The target is an XRE family transcriptional regulator from Enterobacteriaceae.

Target sequence: MQLNDFLKAGGPKIRKALEQHLGISKSYLSQLATGRAAISPSRCIVIETFTDGKVSRSDMRPSDWAEIWPDYKPKNNTTVQEETD

Starting nanobody, numbered sequentially along the chain: EVQLVESGGGLVQPGGSLRLSCAASGFEIELFIMSWVRQAPGKGLEWIGRIGIFGKLEYNPSLQSLVTISRDNSKNTLYLQMNSLRAEDTATYYCARLDLMTGLSEYWGQGTTVTVSS

Computed backbone of the complex, before any changes:
């Protein structure tokens, strides 16, 4: 799911927790969530981990995730065959 | 002040079970990724597993059949259930709070010691 949608559903407590984990302002998190600022590769991993994978690195960087993480396999993107294990 | 206090350790016979507790104060456990690690005498730290902010569980594959991590957010407490204990499970067990930016545990409890012996 998209970061902005996750934050809308999570409410202010979850939003403040993510700000604290990232060490960033409320305004800057808003810029990341709305696409006004790019989400760095390291922050993509933090956000993915924080959200238990609900917001994935491929959701946050749709145009270059495969170049940054060549061994990563997104669940909701592409012709990748789904396997149970 | 952030504090983590492990309890529930002790002497147990091989094949026995124990449930360890980690009482947290100074923060809400539900807003952090929490982990269990252990250190056997004279050995390095061994990661047991973690619970994510929304409840996702991840375990060390070598221990996955022996352990279960849970939490009670209303009691601000993390749990480790251990079954079929062996002598090699003798260790001090720690709970820890993960720093997501560094990927390292930033706060540790004092530990609770489990001794598996007849």
């Amino acid at each position: 799911m998209q970061l902005n949608d996750f934050l809308k559903a999570g409410g202010p407590k979850i939003r403040k927790a993510l700000e604290q984990h990232l060490g960033i302002s409320k305004s800057y998190l808003s810029q990341l969530a709305t696409g006004r600022a790019a989400i760095s590769p390291s922050r993509c991993i933090v956000i993915e981990t924080f959200t238990d994978g609900k917001v994935s690195r491929s959701d946050m960087r749709p145009s270059d995730w495969a170049e940054i993480w060549p061994d990563y396999k997104p669940k909701n993107n592409t012709t990748v065959q789904e396997e149970t294990d | 002040e952030v504090q983590l206090v492990e309890s529930g350790g002790g002497l147990v016979q091989p094949g026995g079970s124990l449930r360890l507790s980690c009482a947290a104060s100074g923060f809400e456990i539900e807003l952090f990724i929490m982990s269990w690690v252990r250190q056997a005498p004279g050995k390095g730290l061994e990661w047991i597993g973690r619970i994510g902010i929304f409840g996702k569980l991840e375990y060390n594959p070598s221990l996955q059949s022996l352990v279960t991590i849970s939490r009670d957010n209303s009691k601000n407490t993390l749990y480790l259930q251990m079954n079929s204990l062996r002598a090699e499970d003798t260790a001090t067990y720690y709970c820890a709070r993960l720093d997501l930016m560094t990927g390292l545990s930033e706060y540790w409890g004092q530990g609770t010691t489990v001794t598996v012996s007849s």

Each effect reported here is judged from a predicted interface, so structures and outcomes alike are computed rather than measured.

The first variant carries F32R in the binder's CDR1, where the phenylalanine rests against target H21. What follows is a predicted impairment of binding, and the starting design remains the incumbent, the best design so far. Arginine still reaches H21, but a flexible, charged chain is probably a poorer partner for the histidine than a flat aromatic ring.

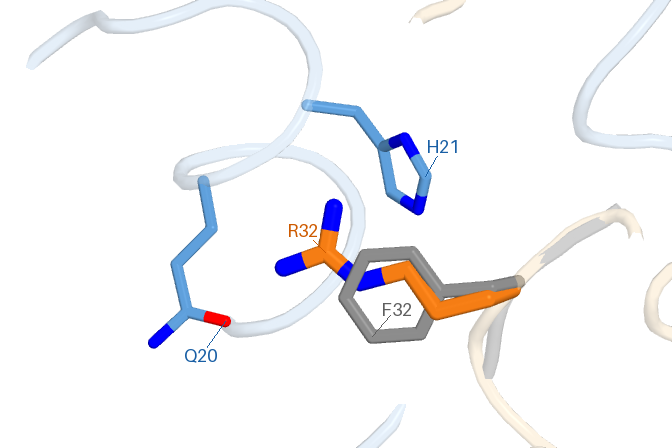
F32R beside target Q20 and H21, with the old side chain in gray, the new one in orange and target residues in blue. Throughout, dashed lines are the polar contacts of just the one model drawn; the description keeps to bonds found in a majority of the models.

L31G removes a CDR1 side chain that lies against target K13 and A17, at a position whose backbone hydrogen-bonds to target H21. Predicted binding is greatly weakened relative to the incumbent. The variant cannot be placed reliably on the target. Glycine offers no side chain to cover the helix and may also loosen the loop.

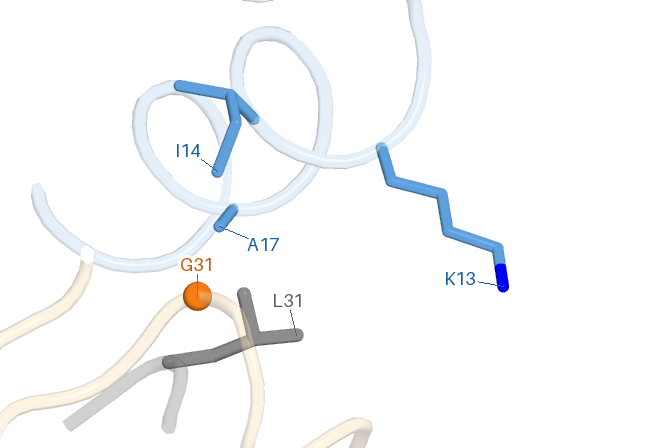
L31G with target K13, I14 and A17.

In CDR2, I53V shortens a side chain that touches target F50. With valine in place, the binder is predicted to outperform the incumbent, and I53V is carried forward. V53 keeps the F50 contact and adds a backbone hydrogen bond to target D52, although binder F54 loses touch with F50. The smaller residue may let the backbone settle closer to the target loop.

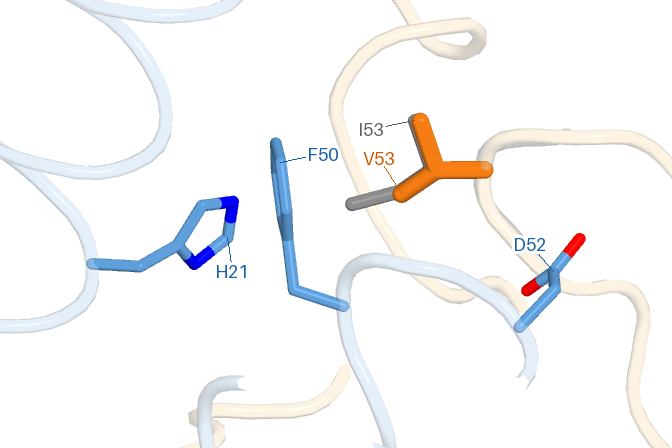
I53V with target H21, F50 and D52.

I33E puts an acid at a CDR1 position that sits against target T49. The substitution is a large loss for predicted binding. No dependable pose emerges, but a plausible cause is the cost of drawing a carboxylate out of water into a space that held hydrocarbon.

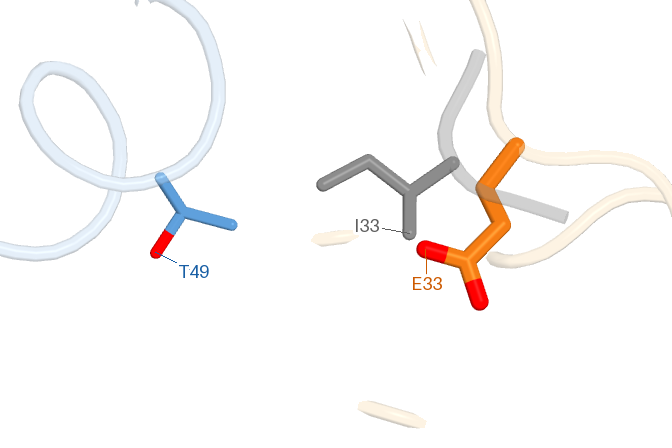
I33E beside target T49.

Binder F54, in CDR2, contacts target F6, I14, T51, D52 and K54, and forms a backbone hydrogen bond to D52. Given F54E, the binder is expected to hold the target far more loosely. Glutamate keeps the backbone bond and gains a salt bridge to target K54, but no longer meets I14 or T51. The ion pair apparently cannot repay the lost nonpolar packing.

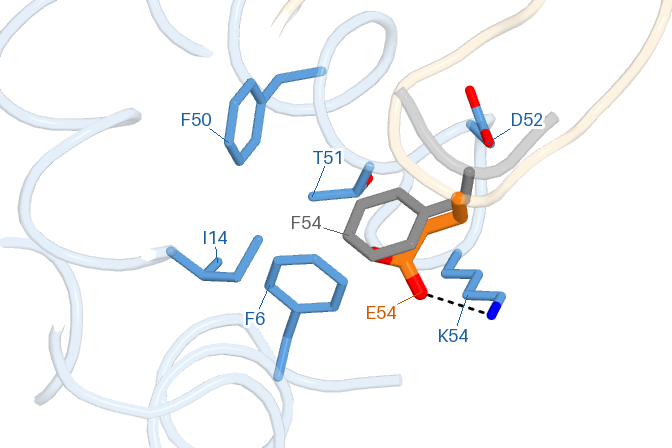
F54E among target F6, I14, F50, T51, D52 and K54.

The binder is next changed by R50G, at a CDR2 arginine that only grazes target T49. The computed result is a severe impairment. Glycine makes no lasting contact, and binder G55 and K56 lose their backbone hydrogen bonds to target D52. This suggests that the arginine supports the shape of CDR2, a role its marginal contact would not reveal.

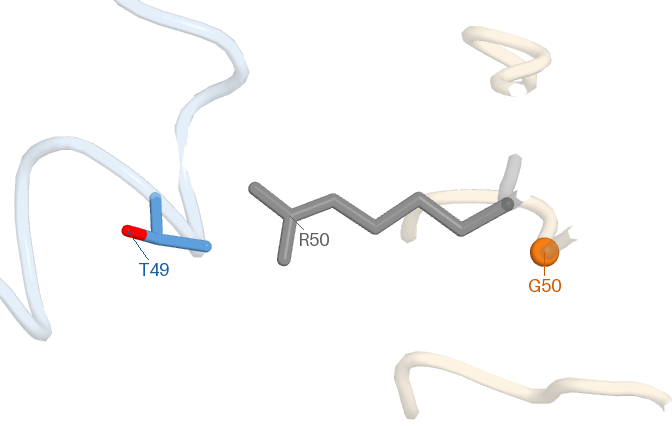
R50G beside target T49.

F54N puts a small amide in place of the binder ring that reaches target F6, I14 and the segment around D52. Modelled binding is much weaker than the incumbent's. The variant's position on the target is uncertain, but asparagine is presumably too short and polar to fill the space the ring leaves.

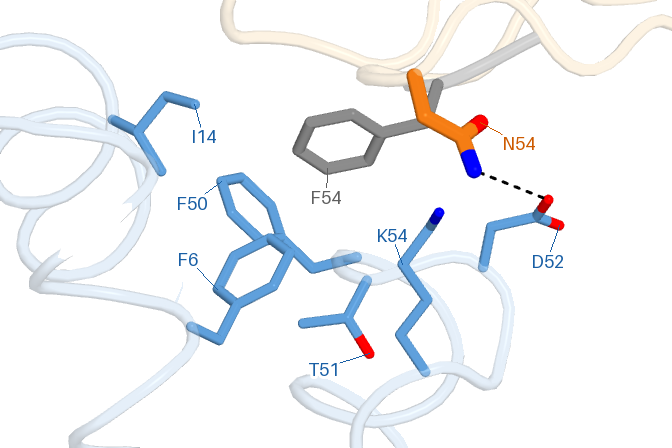
F54N among target F6, I14, F50, T51, D52 and K54.

E28T replaces a CDR1 glutamate that forms a salt bridge with target K13. With threonine there, the binder underperforms the incumbent in the prediction. T28 has no stable contact with the target, probably because it lacks both the reach and the charge to engage the lysine.

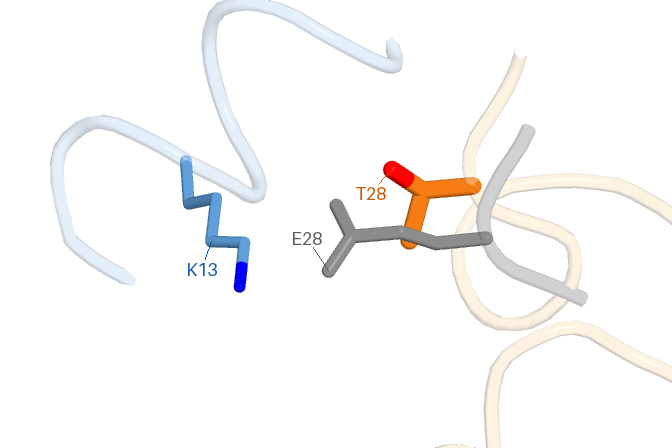
E28T beside target K13.

In CDR3, L100W enlarges a leucine nestled among target H21, V46, T49 and F50. The substitution is a heavy loss for computed binding, and the complex has no trustworthy arrangement. These target residues all lie in helices, which may be unable to make room for an indole.

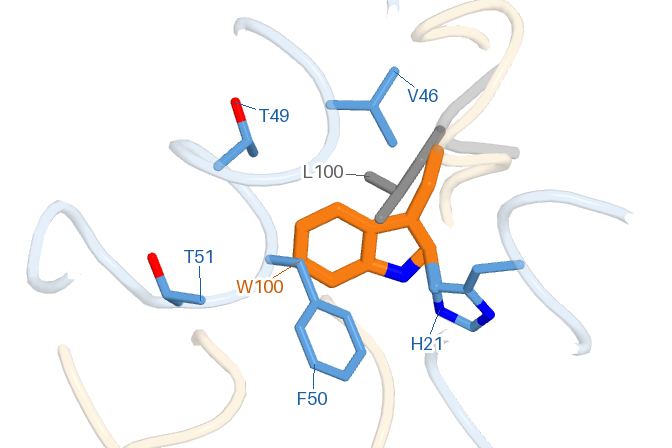
L100W with target H21, V46, T49, F50 and T51.

F54Y adds a hydroxyl to the binder ring that touches target F6, I14, T51, D52 and K54. This variant is predicted to bind more loosely than the incumbent. Tyrosine preserves the backbone bond to D52 and most of the packing, but loses I14. The ring seems to limit the damage compared with glutamate or asparagine, while its polar tip suits the nonpolar site poorly.

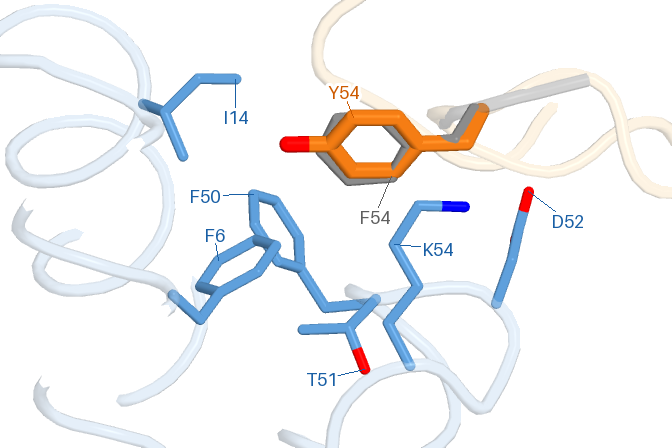
F54Y among target F6, I14, F50, T51, D52 and K54.

L100T brings a smaller, polar residue to the CDR3 position facing target H21, V46, T49 and F50. The predicted consequence is impaired binding. Threonine hydrogen-bonds to H21 but gives up the leucine's packing, which appears to be worth more on this largely hydrophobic surface.

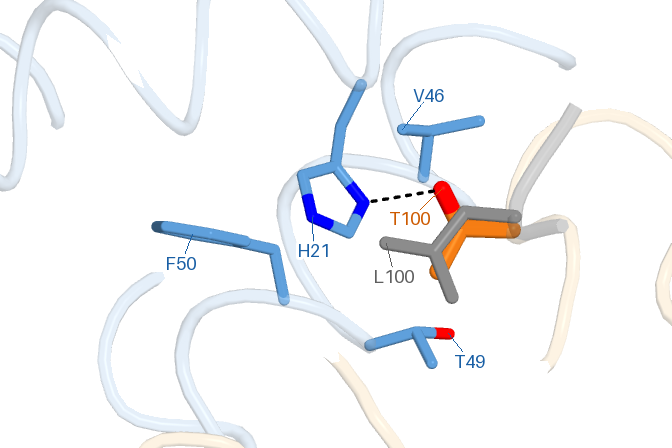
L100T with target H21, V46, T49 and F50.

F54S strips away the binder ring lying between target F6, I14 and the D52 loop. Computed binding falls far below that of the incumbent. Serine retains the backbone bond to D52 and adds another hydrogen bond to it, but the packing disappears, as do the backbone bonds from binder G55 and K56 to D52. The ring may therefore also hold its neighbors in register.

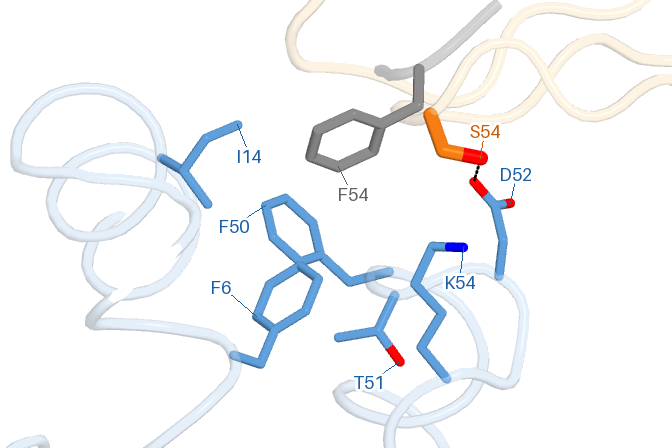
F54S among target F6, I14, F50, T51, D52 and K54.

I33V trims the CDR1 isoleucine that leans on target T49. With this substitution, the binder is predicted to surpass the incumbent, so I33V joins I53V. Valine only brushes T49, and the contacts alone do not explain the gain. Taken with I33E, the result suggests a preference for a compact, nonpolar residue.

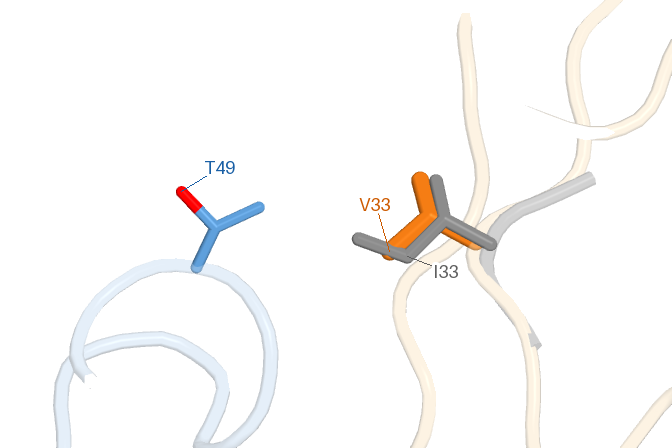
I33V beside target T49.

L100F offers an aromatic ring to the binder leucine's partners, target H21, V46, T49 and F50. The substitution is roughly neutral for predicted binding, and leucine stays. Phenylalanine keeps all of those partners, but neighboring binder M101 loses target L22 and V46. Whatever the larger side chain gains may be cancelled by displacing the methionine.

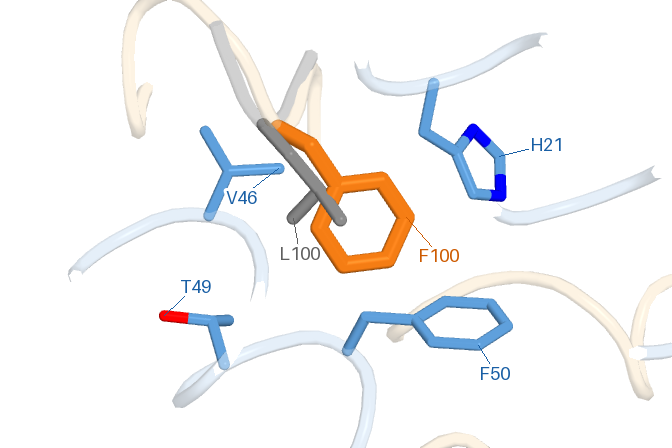
L100F with target H21, V46, T49 and F50.

M34V alters a CDR1 residue with no persistent target contact. The variant is expected to bind about as well as the incumbent and is not retained. Valine likewise stays clear of the target, consistent with a position that contributes little directly to the interface.

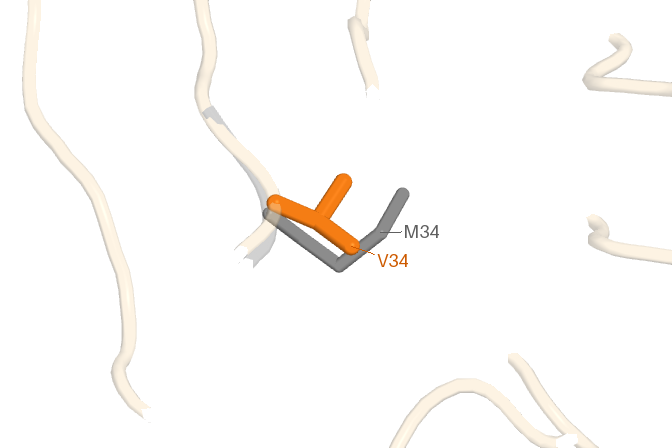
M34V, with no target residue near enough to be drawn.

G55F adds a large side chain where the CDR2 backbone hydrogen-bonds to target D52. Essentially no net effect on binding is predicted, so glycine remains. F55 makes the same bond and no new contact. Because the interaction runs through the main chain, it can apparently survive the added bulk.

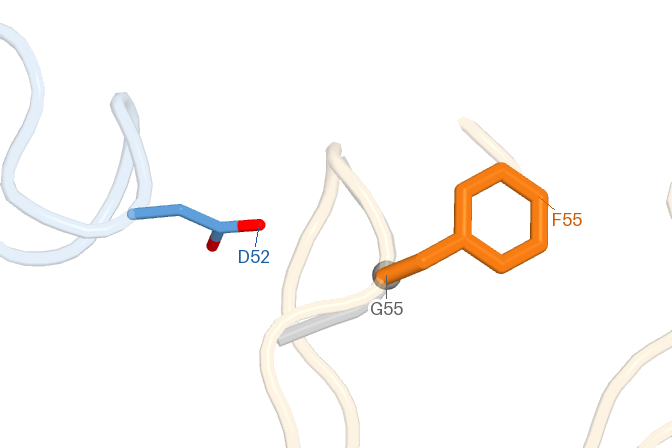
G55F beside target D52.

L31D places a charge where the binder's leucine covers target K13 and A17. Modelled binding is sharply weakened relative to the incumbent. Yet aspartate forms a salt bridge with K13 and keeps both the A17 contact and the backbone bond to target H21, while binder F54 regains target F50. These contacts do not account for the loss. Together with L31G, it suggests that leucine's hydrophobic bulk is what matters here.

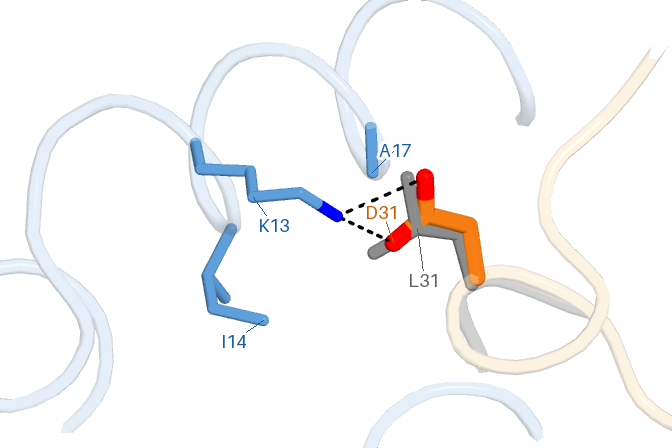
L31D with target K13, I14 and A17.

F32I exchanges the CDR1 ring next to target H21 for a branched aliphatic chain. With isoleucine in place, predicted binding falls far short of the incumbent's, and no reliable pose is found. Since arginine also does worse here, the position probably favors an aromatic face, for which hydrophobicity alone is no substitute.

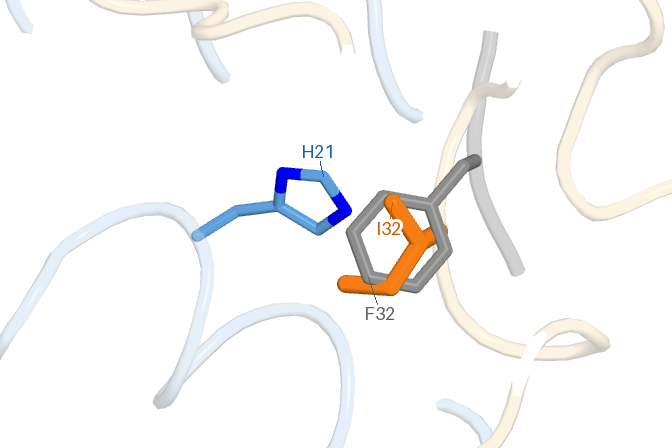
F32I beside target H21.

E106D shortens an acidic CDR3 residue that has no sustained contact with the target. The substitution is a gain for predicted binding and is kept. Aspartate makes no such contact either, so the interface offers no direct explanation, though an effect on the conformation of CDR3 is possible.

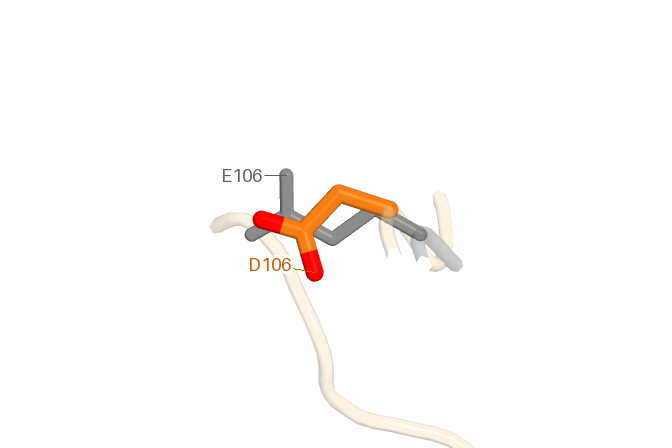
E106D, with no target residue near enough to be drawn.

The best design of the series combines I33V, I53V and E106D. Its predicted binding ranks far above that of the starting nanobody, and its interface is modelled with confidence.

Final sequence: EVQLVESGGGLVQPGGSLRLSCAASGFEIELFVMSWVRQAPGKGLEWIGRIGVFGKLEYNPSLQSLVTISRDNSKNTLYLQMNSLRAEDTATYYCARLDLMTGLSDYWGQGTTVTVSS

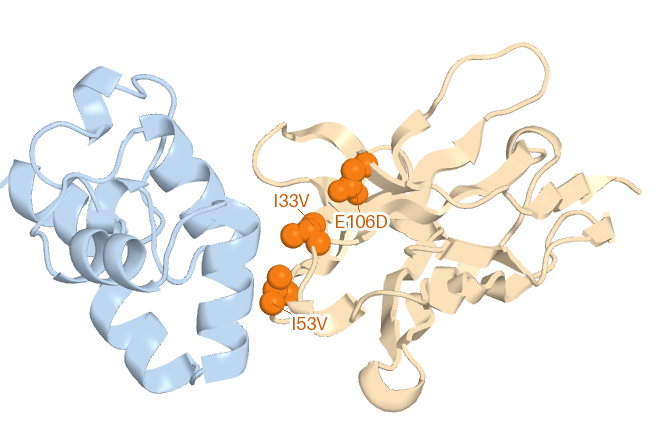
The whole final complex, with the target in pale blue, the binder in pale orange and the side chains that differ from the start as orange spheres.

Against this target, the predictions favor a binder that covers the helices with well-fitted nonpolar side chains. Binder position 54 does best with phenylalanine, reaching target F6 and I14. Position 31 favors leucine against target K13 and A17, and position 32 favors phenylalanine against target H21. Position 100 accepts leucine or phenylalanine among target H21, V46, T49 and F50, with leucine leaving binder M101 in touch with target L22 and V46.

Around this packing, the favored design pairs binder E28 and E30 with target K13, and forms backbone hydrogen bonds from binder positions 53 to 56 to target D52. It keeps binder R50, which seems to support that loop. Slightly smaller residues are preferred at positions 33 and 53 (valine) and at 106 (aspartate).

The predictions disfavor glycine at binder positions 31 and 50, glutamate at 33, tryptophan at 100 and loss of the acid at 28. Above all, they disfavor trading hydrophobic packing for a polar interaction: at positions 31, 54 and 100, a new salt bridge or hydrogen bond comes with weaker predicted binding.